Side-chain replacements in a minibinder against a Desulfovibrio LuxR-type regulator

A methionine projecting from a helix was the most distinctive residue of the site studied on the target, a LuxR C-terminal-related transcriptional regulator from Desulfovibrio. The starting design, a helical minibinder of 78 residues, gathered side chains from its first two helices around it. Every structure and binding outcome described here came from computation, and none was measured.

The target sequence was: MGFTPRGKEVFLLIIEGLSNRQIAEQLSISPSAVKRHREKMLLQNRCTSMMELVAKYLRLCELHDSGLSHETLFPR

The starting binder sequence was: SEEVKRAILRLLTNLRKQLKAAKRRRSTAMIRKVLRDAKILEKAIEEMRAGDDPDLKAMLKKIREFIAYAQSEIDRLA

The two are predicted to dock like this:
């Protein structure tokens, strides 16, 4: 799975259920920047929807018996 | 893991909210989007070996019931 460092932070907050506005507030970036990170991570992972990307990630987490932020699930 | 299970339950809750909003707008396009996302989640839970974990098995049952309900709502609005 491919993520930039900021994209990883955005992605983990998406999984926690935060809205674009809440993510923007927490990371001190604009809601537009959150949208751009979401679009970029979909392209980098060849996914057409955020549910597809989240589901892929959660499956890998469960199969590896690991937490949501486990280092081996965020390759360089 | 418990973190993954909590995340699945949050996703299901969000799907339920999205379906409620789609019903209020009488939008079959919005319901179809919710249905596509629900089917993606269903497949992911199946691939997590839901047969070996009673919590995942219960979540799978819940998402399947949600899918059936969402499909019936499309039929109603058609």
């Amino acid at each position: 799975m491919g993520f930039t460092p900021r994209g990883k932070e955005v992605f983990l907050l998406i999984i926690e259920g935060l809205s674009n506005r809440q993510i923007a507030e927490q990371l001190s970036i604009s809601p537009s920047a959150v949208k751009r990170h979401r679009e970029k991570m979909l392209l980098q992972n060849r996914c057409t929807s955020m549910m597809e990307l989240v589901a892929k990630y959660l499956r890998l987490c469960e199969l590896h018996d690991s937490g949501l932020s486990h280092e081996t699930l965020f390759p360089r | 893991s418990e973190e993954v299970k909590r995340a699945i339950l949050r996703l299901l809750t969000n799907l339920r909210k999205q379906l409620k909003a789609a019903k209020r707008r009488r939008s079959t396009a919005m319901i179809r989007k919710v249905l596509r996302d629900a089917k993606i989640l269903e497949k992911a839970i199946e691939e997590m070996r839901a047969g070996d974990d009673p919590d995942l098995k219960a979540m799978l049952k819940k998402i399947r019931e949600f899918i059936a309900y969402a499909q019936s709502e499309i039929d109603r609005l058609a």

That methionine, M51, shared a face of the target with V54, A55 and L58, which was bordered by the charged E52, R59 and E62 and by the stretch from I14 to G17. Each design was made by replacing binder residues in the template, meaning the best design up to that point.

The first design combined S1K, D37L and M48I. In the template, the backbone of S1 hydrogen-bonded to target E62, D37 lay against target M51, and M48 rested on target L58, R59 and E62. The change was predicted to hurt binding severely and was discarded. No reliable pose emerged, so the contacts could not show which replacement was responsible.

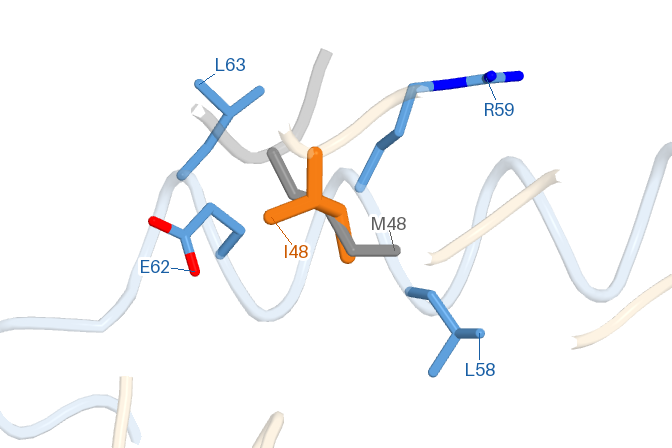
The M48I replacement beside target L58, R59, E62 and L63, with the old side chain in gray, the new one in orange and target residues in blue. Each close-up shows one of several predicted models, with close polar atoms joined by dashes; only those that persist from model to model count as bonds in the text.

The next design carried A7E, D37V and I40L. A7, in the first helix, had touched target L58, while in the second helix D37 met target M51 and I40 met both M51 and E52. Computed scoring placed this design far below the template. Its position on the target was uncertain, and although a new charge beside a leucine could have been costly, the replacements could not be judged separately.

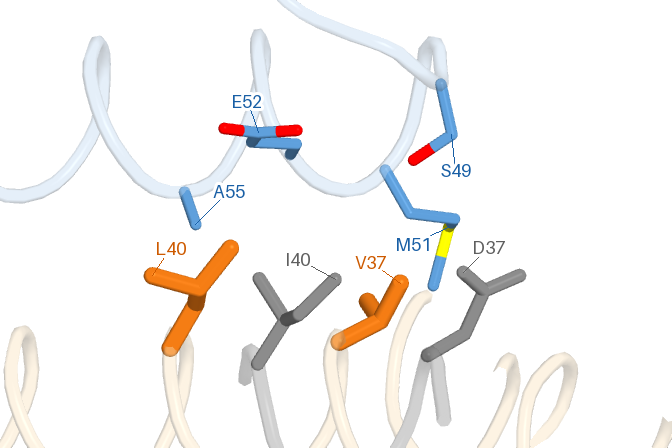
I40L and D37V with target S49, M51, E52 and A55.

D37V was then made alone, exchanging the aspartate beside target M51 for a branched, nonpolar residue. The variant was expected to lose much of its affinity, and it too lacked a dependable pose. A hydrophobic neighbour might seem a natural match for methionine, but the result suggested that this position needed polarity. The poor fit of valine in helices may have added to the cost.

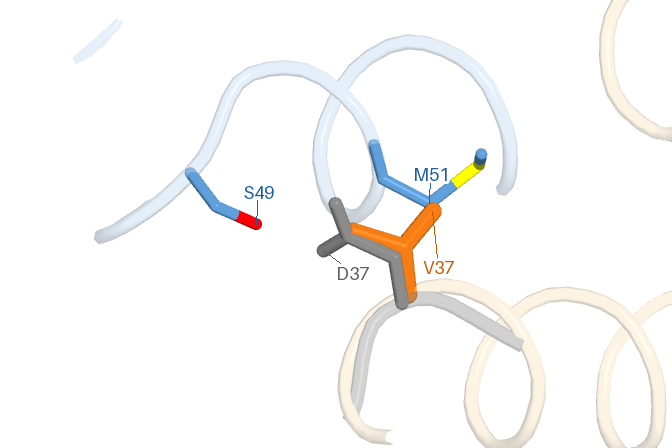
D37V laid onto the template's pose, near target S49 and M51.

R10K, L11Q and M48F were introduced together. R10 had hydrogen-bonded to the backbone of target I15 and leaned on E16, L11 had touched target M51 and V54, and M48 had covered target L58, R59 and E62. With these replacements the modelled complex seemed more tightly bound, and the design became the template.

K10 kept only the contact with target E16, whereas Q11 retained the leucine's partners and added hydrogen bonds to the backbone of target I14 and I15. F48 covered the same patch as the methionine. Elsewhere, binder D37 gained a hydrogen bond to target S49, binder L41 reached M51, and binder D53 no longer sat near the like charge of E62, although binder A44 and E47 lost some packing. The glutamine amide plausibly satisfied exposed backbone groups while the ring offered a broader, stiffer surface, but no single replacement could be credited.

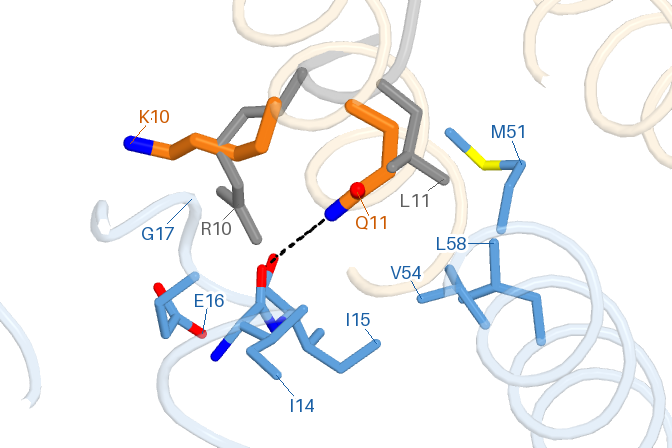
L11Q and R10K with target I14 through G17, M51, V54 and L58.

The following design contained V4K, Q11V and E47P. V4 had touched target E62, Q11 had bonded to the backbone of target I14 and I15, and E47 had formed a salt bridge with target R59. In terms of predicted binding, this was a large step backward. K4 made a salt bridge with E62, but V11 reached only target M51 and P47 scarcely met R59. The lost hydrogen bonds and a proline within a helix were both likely liabilities, for which the new ion pair apparently did not compensate.

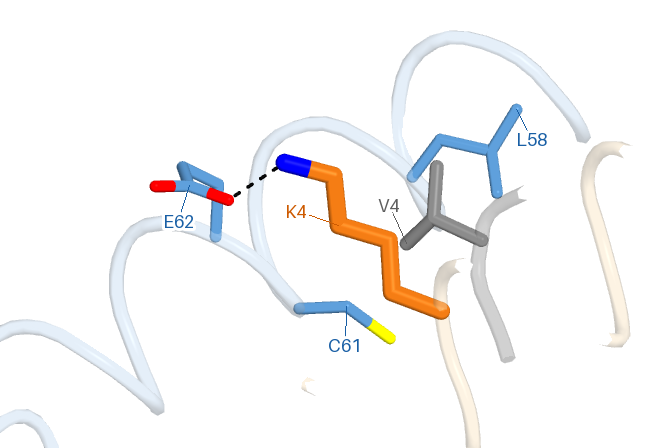
V4K beside target L58, C61 and E62.

Another design joined A7Y, Q11V and D37M. A7 had grazed target I15 and L58, Q11 had held its bonds to the target backbone, and D37 had bonded to target S49 while touching M51. The change was predicted to damage binding greatly, and no trustworthy arrangement of the complex was found. Crowding by the tyrosine and the removal of polar groups were both possible causes.

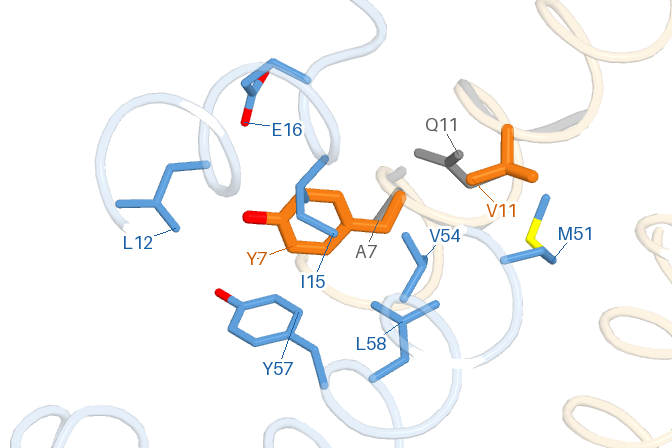
Q11V and A7Y laid onto the template's pose, among target residues including I15, M51, V54 and L58.

D37M was next examined alone, again replacing the aspartate that met target S49 and M51. The calculation ranked it far beneath the template. M37 still touched M51 but made no bond to S49, and binder S1 and V4 lost their hold on target E62. Because methionine suits helices well, the simplest reading of this result together with D37V was that the short, charged aspartate itself mattered.

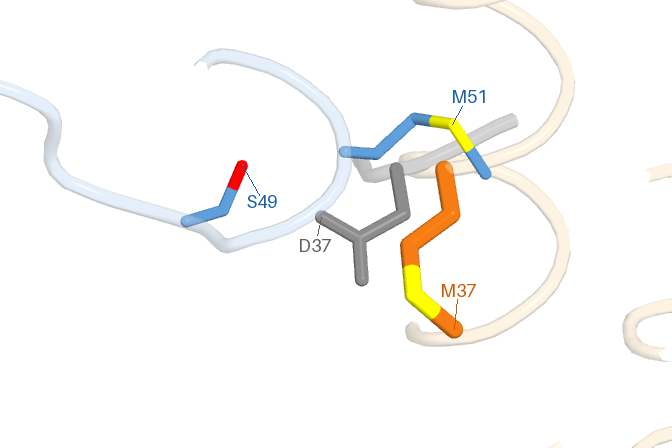
D37M with target S49 and M51.

E47Q removed the charge from the glutamate that paired with target R59. The variant was expected to keep about the same affinity, and the template was retained. Q47 made only glancing contact with R59, which implied that the salt bridge contributed little, as is common for ion pairs exposed to water.

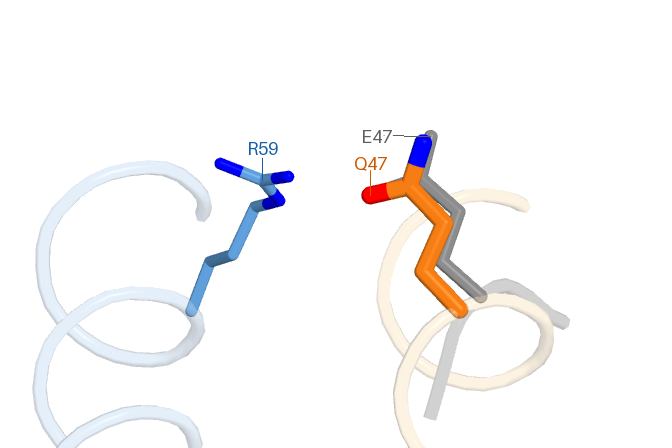
E47Q beside target R59.

L15M altered a leucine of the first helix that lay against target M51. With this replacement the predicted complex seemed about as tightly bound, and it was not adopted. M15 preserved the contact, so either nonpolar side chain appeared adequate. The bond from binder D37 to target S49 disappeared without evident penalty, suggesting that it was not the whole reason for the aspartate's value.

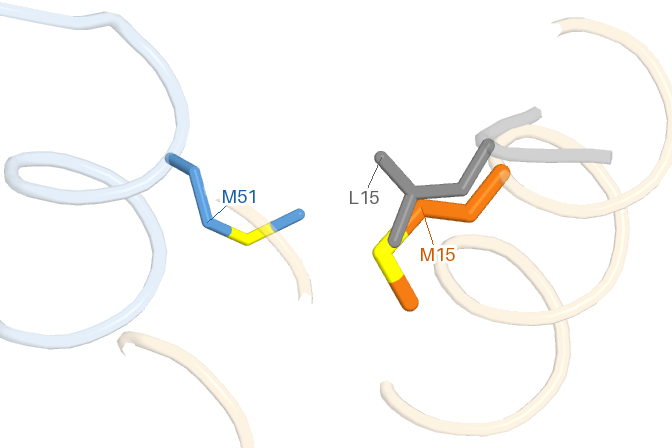
L15M beside target M51.

I40A shortened the isoleucine that spanned target M51 and E52. For computed binding, this was a major setback. A40 touched only M51, binder D37 lost its bond to target S49, and binder F48 lost contact with target E62, although binder K10 gained a salt bridge with target E16. The bulk of the isoleucine probably helped to seat the second helix.

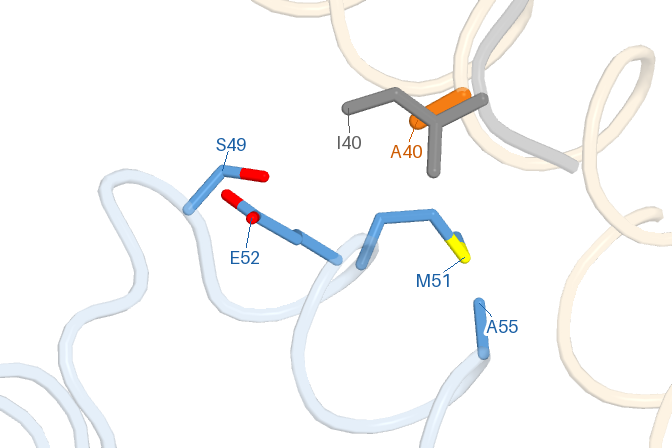
I40A with target S49, M51, E52 and A55.

R49A replaced an arginine in the binder's second helix that had no consistent contact with the target. The change was predicted to help binding and was carried forward into the template. A49 likewise made no lasting contact, and the only difference noted elsewhere was that binder Q11 no longer touched target M51. The contacts therefore did not explain the gain.

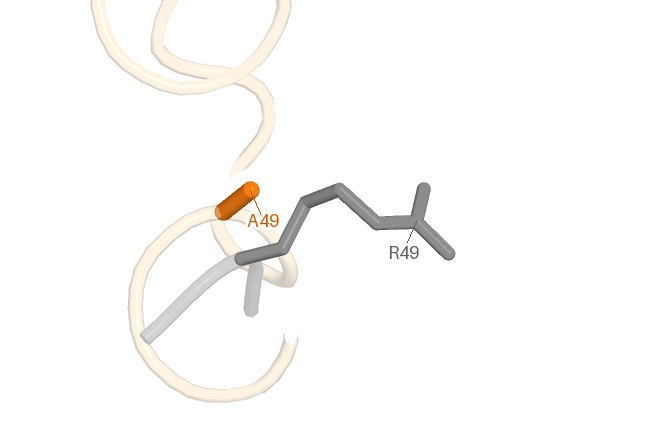
R49A on the binder, with no target residue near enough to be drawn.

R6H, K10R and E47W were made on this template, in which R6 formed a salt bridge with target E16, K10 lay against the same glutamate, and E47 paired with target R59. Computed scoring put the design far below the template. H6 had no steady partner, R10 bonded to the backbone of target I15 and E16, and W47 lay across target R59 and E62. Binder N14 also lost its bond to the backbone of target G17. Since E47Q had been tolerated, the missing E16 salt bridge or the bulk of tryptophan seemed a likelier cause than the loss of charge at position 47.

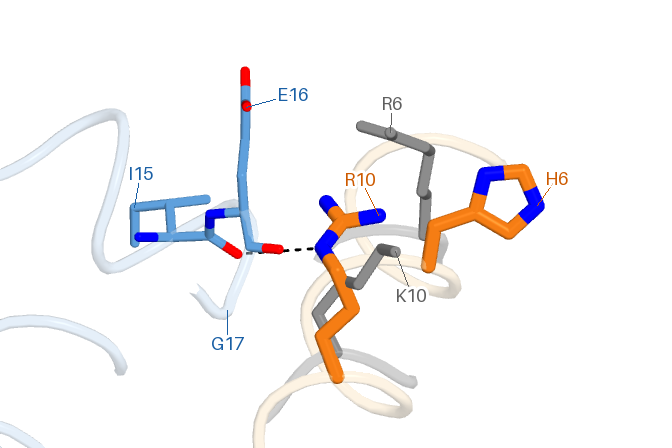
K10R and R6H with target I15, E16 and G17.

S1A, L15V and I40A were then combined. S1 had bonded through its backbone to target E62, L15 had touched target M51, and I40 had touched both M51 and E52. The variant was expected to suffer a large loss of affinity, and it could not be placed on the target with confidence. I40A had been harmful alone and may have sufficed, although the shorter valine could have further exposed M51.

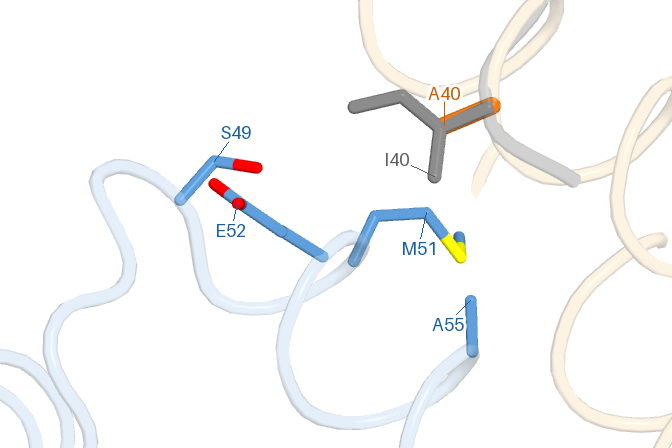
I40A laid onto the template's pose, near target S49, M51, E52 and A55.

A44H put a ring in place of a small side chain that only brushed target A55 and R59. With it, the modelled complex seemed much more loosely bound. H44 reached target L58 and R59, but binder V4 and F48 both lost contact with L58, and binder N14 lost its bond to target G17. The histidine probably acted as a wedge where alanine had allowed a close approach.

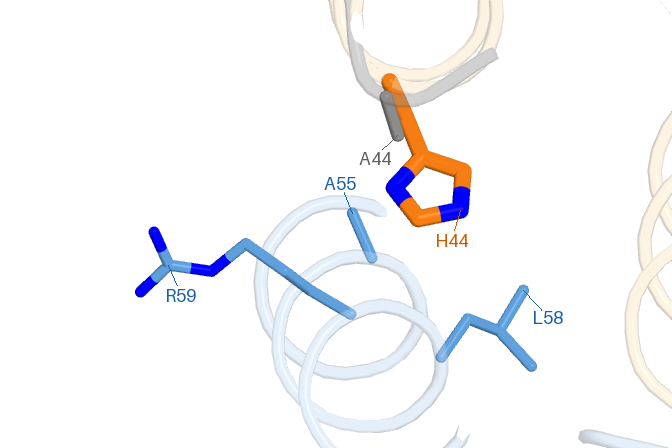
A44H with target A55, L58 and R59.

S1N changed the terminal serine whose backbone bonded to target E62. In terms of predicted binding, it was neither a clear gain nor a clear loss, and the template stood. N1 bonded instead to the backbone of target C61, while binder V4 lost contact with target L58. The end of the chain seemed able to trade one polar contact for another.

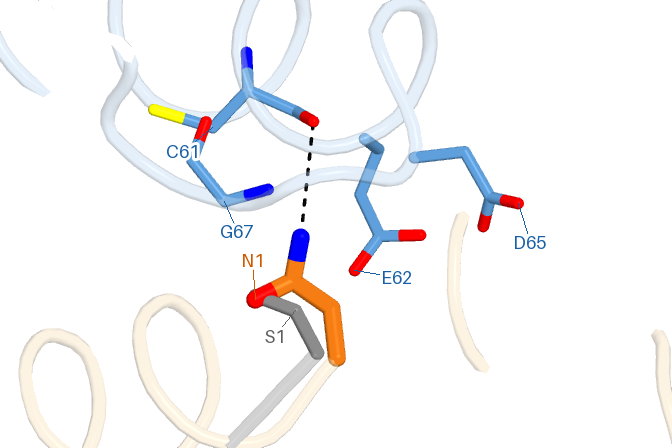
S1N near target C61, E62, D65 and G67.

A further design carried Q11Y, N14T and L15M. Q11 had bonded to the backbone of target I14 and I15 and touched V54, N14 had bonded to the backbone of target G17, and L15 had rested on target M51. The change was predicted to weaken binding sharply. Y11 kept the bond to I14 and touched M51 and V54, but lost the bond to I15. T14 made no stable contact, M15 hardly reached M51, and binder R6 lost its salt bridge with target E16. As L15M alone had been neutral on the previous template, disruption of the polar contacts by the other replacements was the more probable cause.

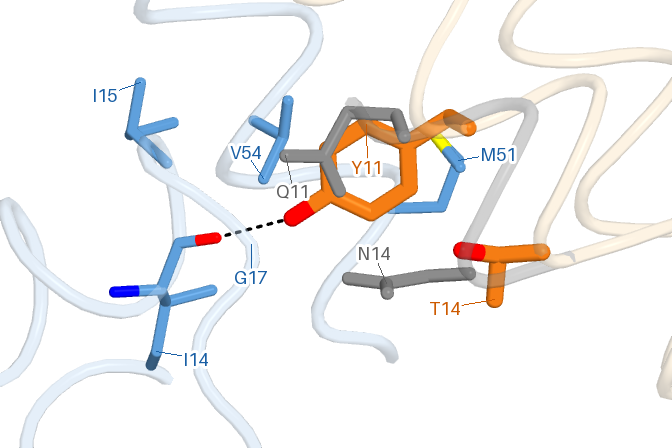
Q11Y and N14T with target I14, I15, G17, M51 and V54.

The best design overall carried R10K, L11Q, M48F and R49A. It was predicted to bind better than the starting design, and its interface was modelled with confidence.

Its sequence was: SEEVKRAILKQLTNLRKQLKAAKRRRSTAMIRKVLRDAKILEKAIEEFAAGDDPDLKAMLKKIREFIAYAQSEIDRLA

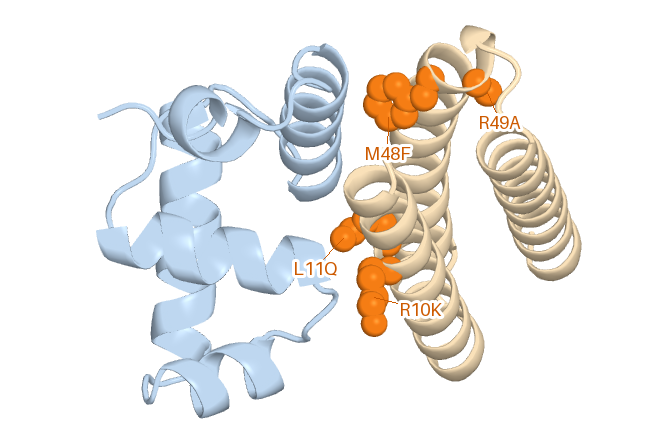
The whole final complex, with the target in pale blue, the binder in pale orange and the side chains that differ from the start as orange spheres.

Taken together, the predictions favored a binder that surrounded target M51 with substantial nonpolar side chains at positions 15, 40 and 41 while keeping aspartate at 37. Single replacements supported D37 and I40 most directly, along with a small residue at 44 and, for unexplained reasons, alanine over arginine at 49. Along target I14 to G17, the favored partners were polar, with Q11 and N14 bonding to the backbone and R6 and K10 meeting E16, while F48 covered target L58, R59 and E62. The evidence for these residues came only from combined replacements. Positions 1 and 47 tolerated modest polar exchanges. The predictions argued against nonpolar residues at 37, a shortened side chain at 40 and added bulk at 44, and, less directly, against giving up the first helix's polar contacts or placing proline in the second helix.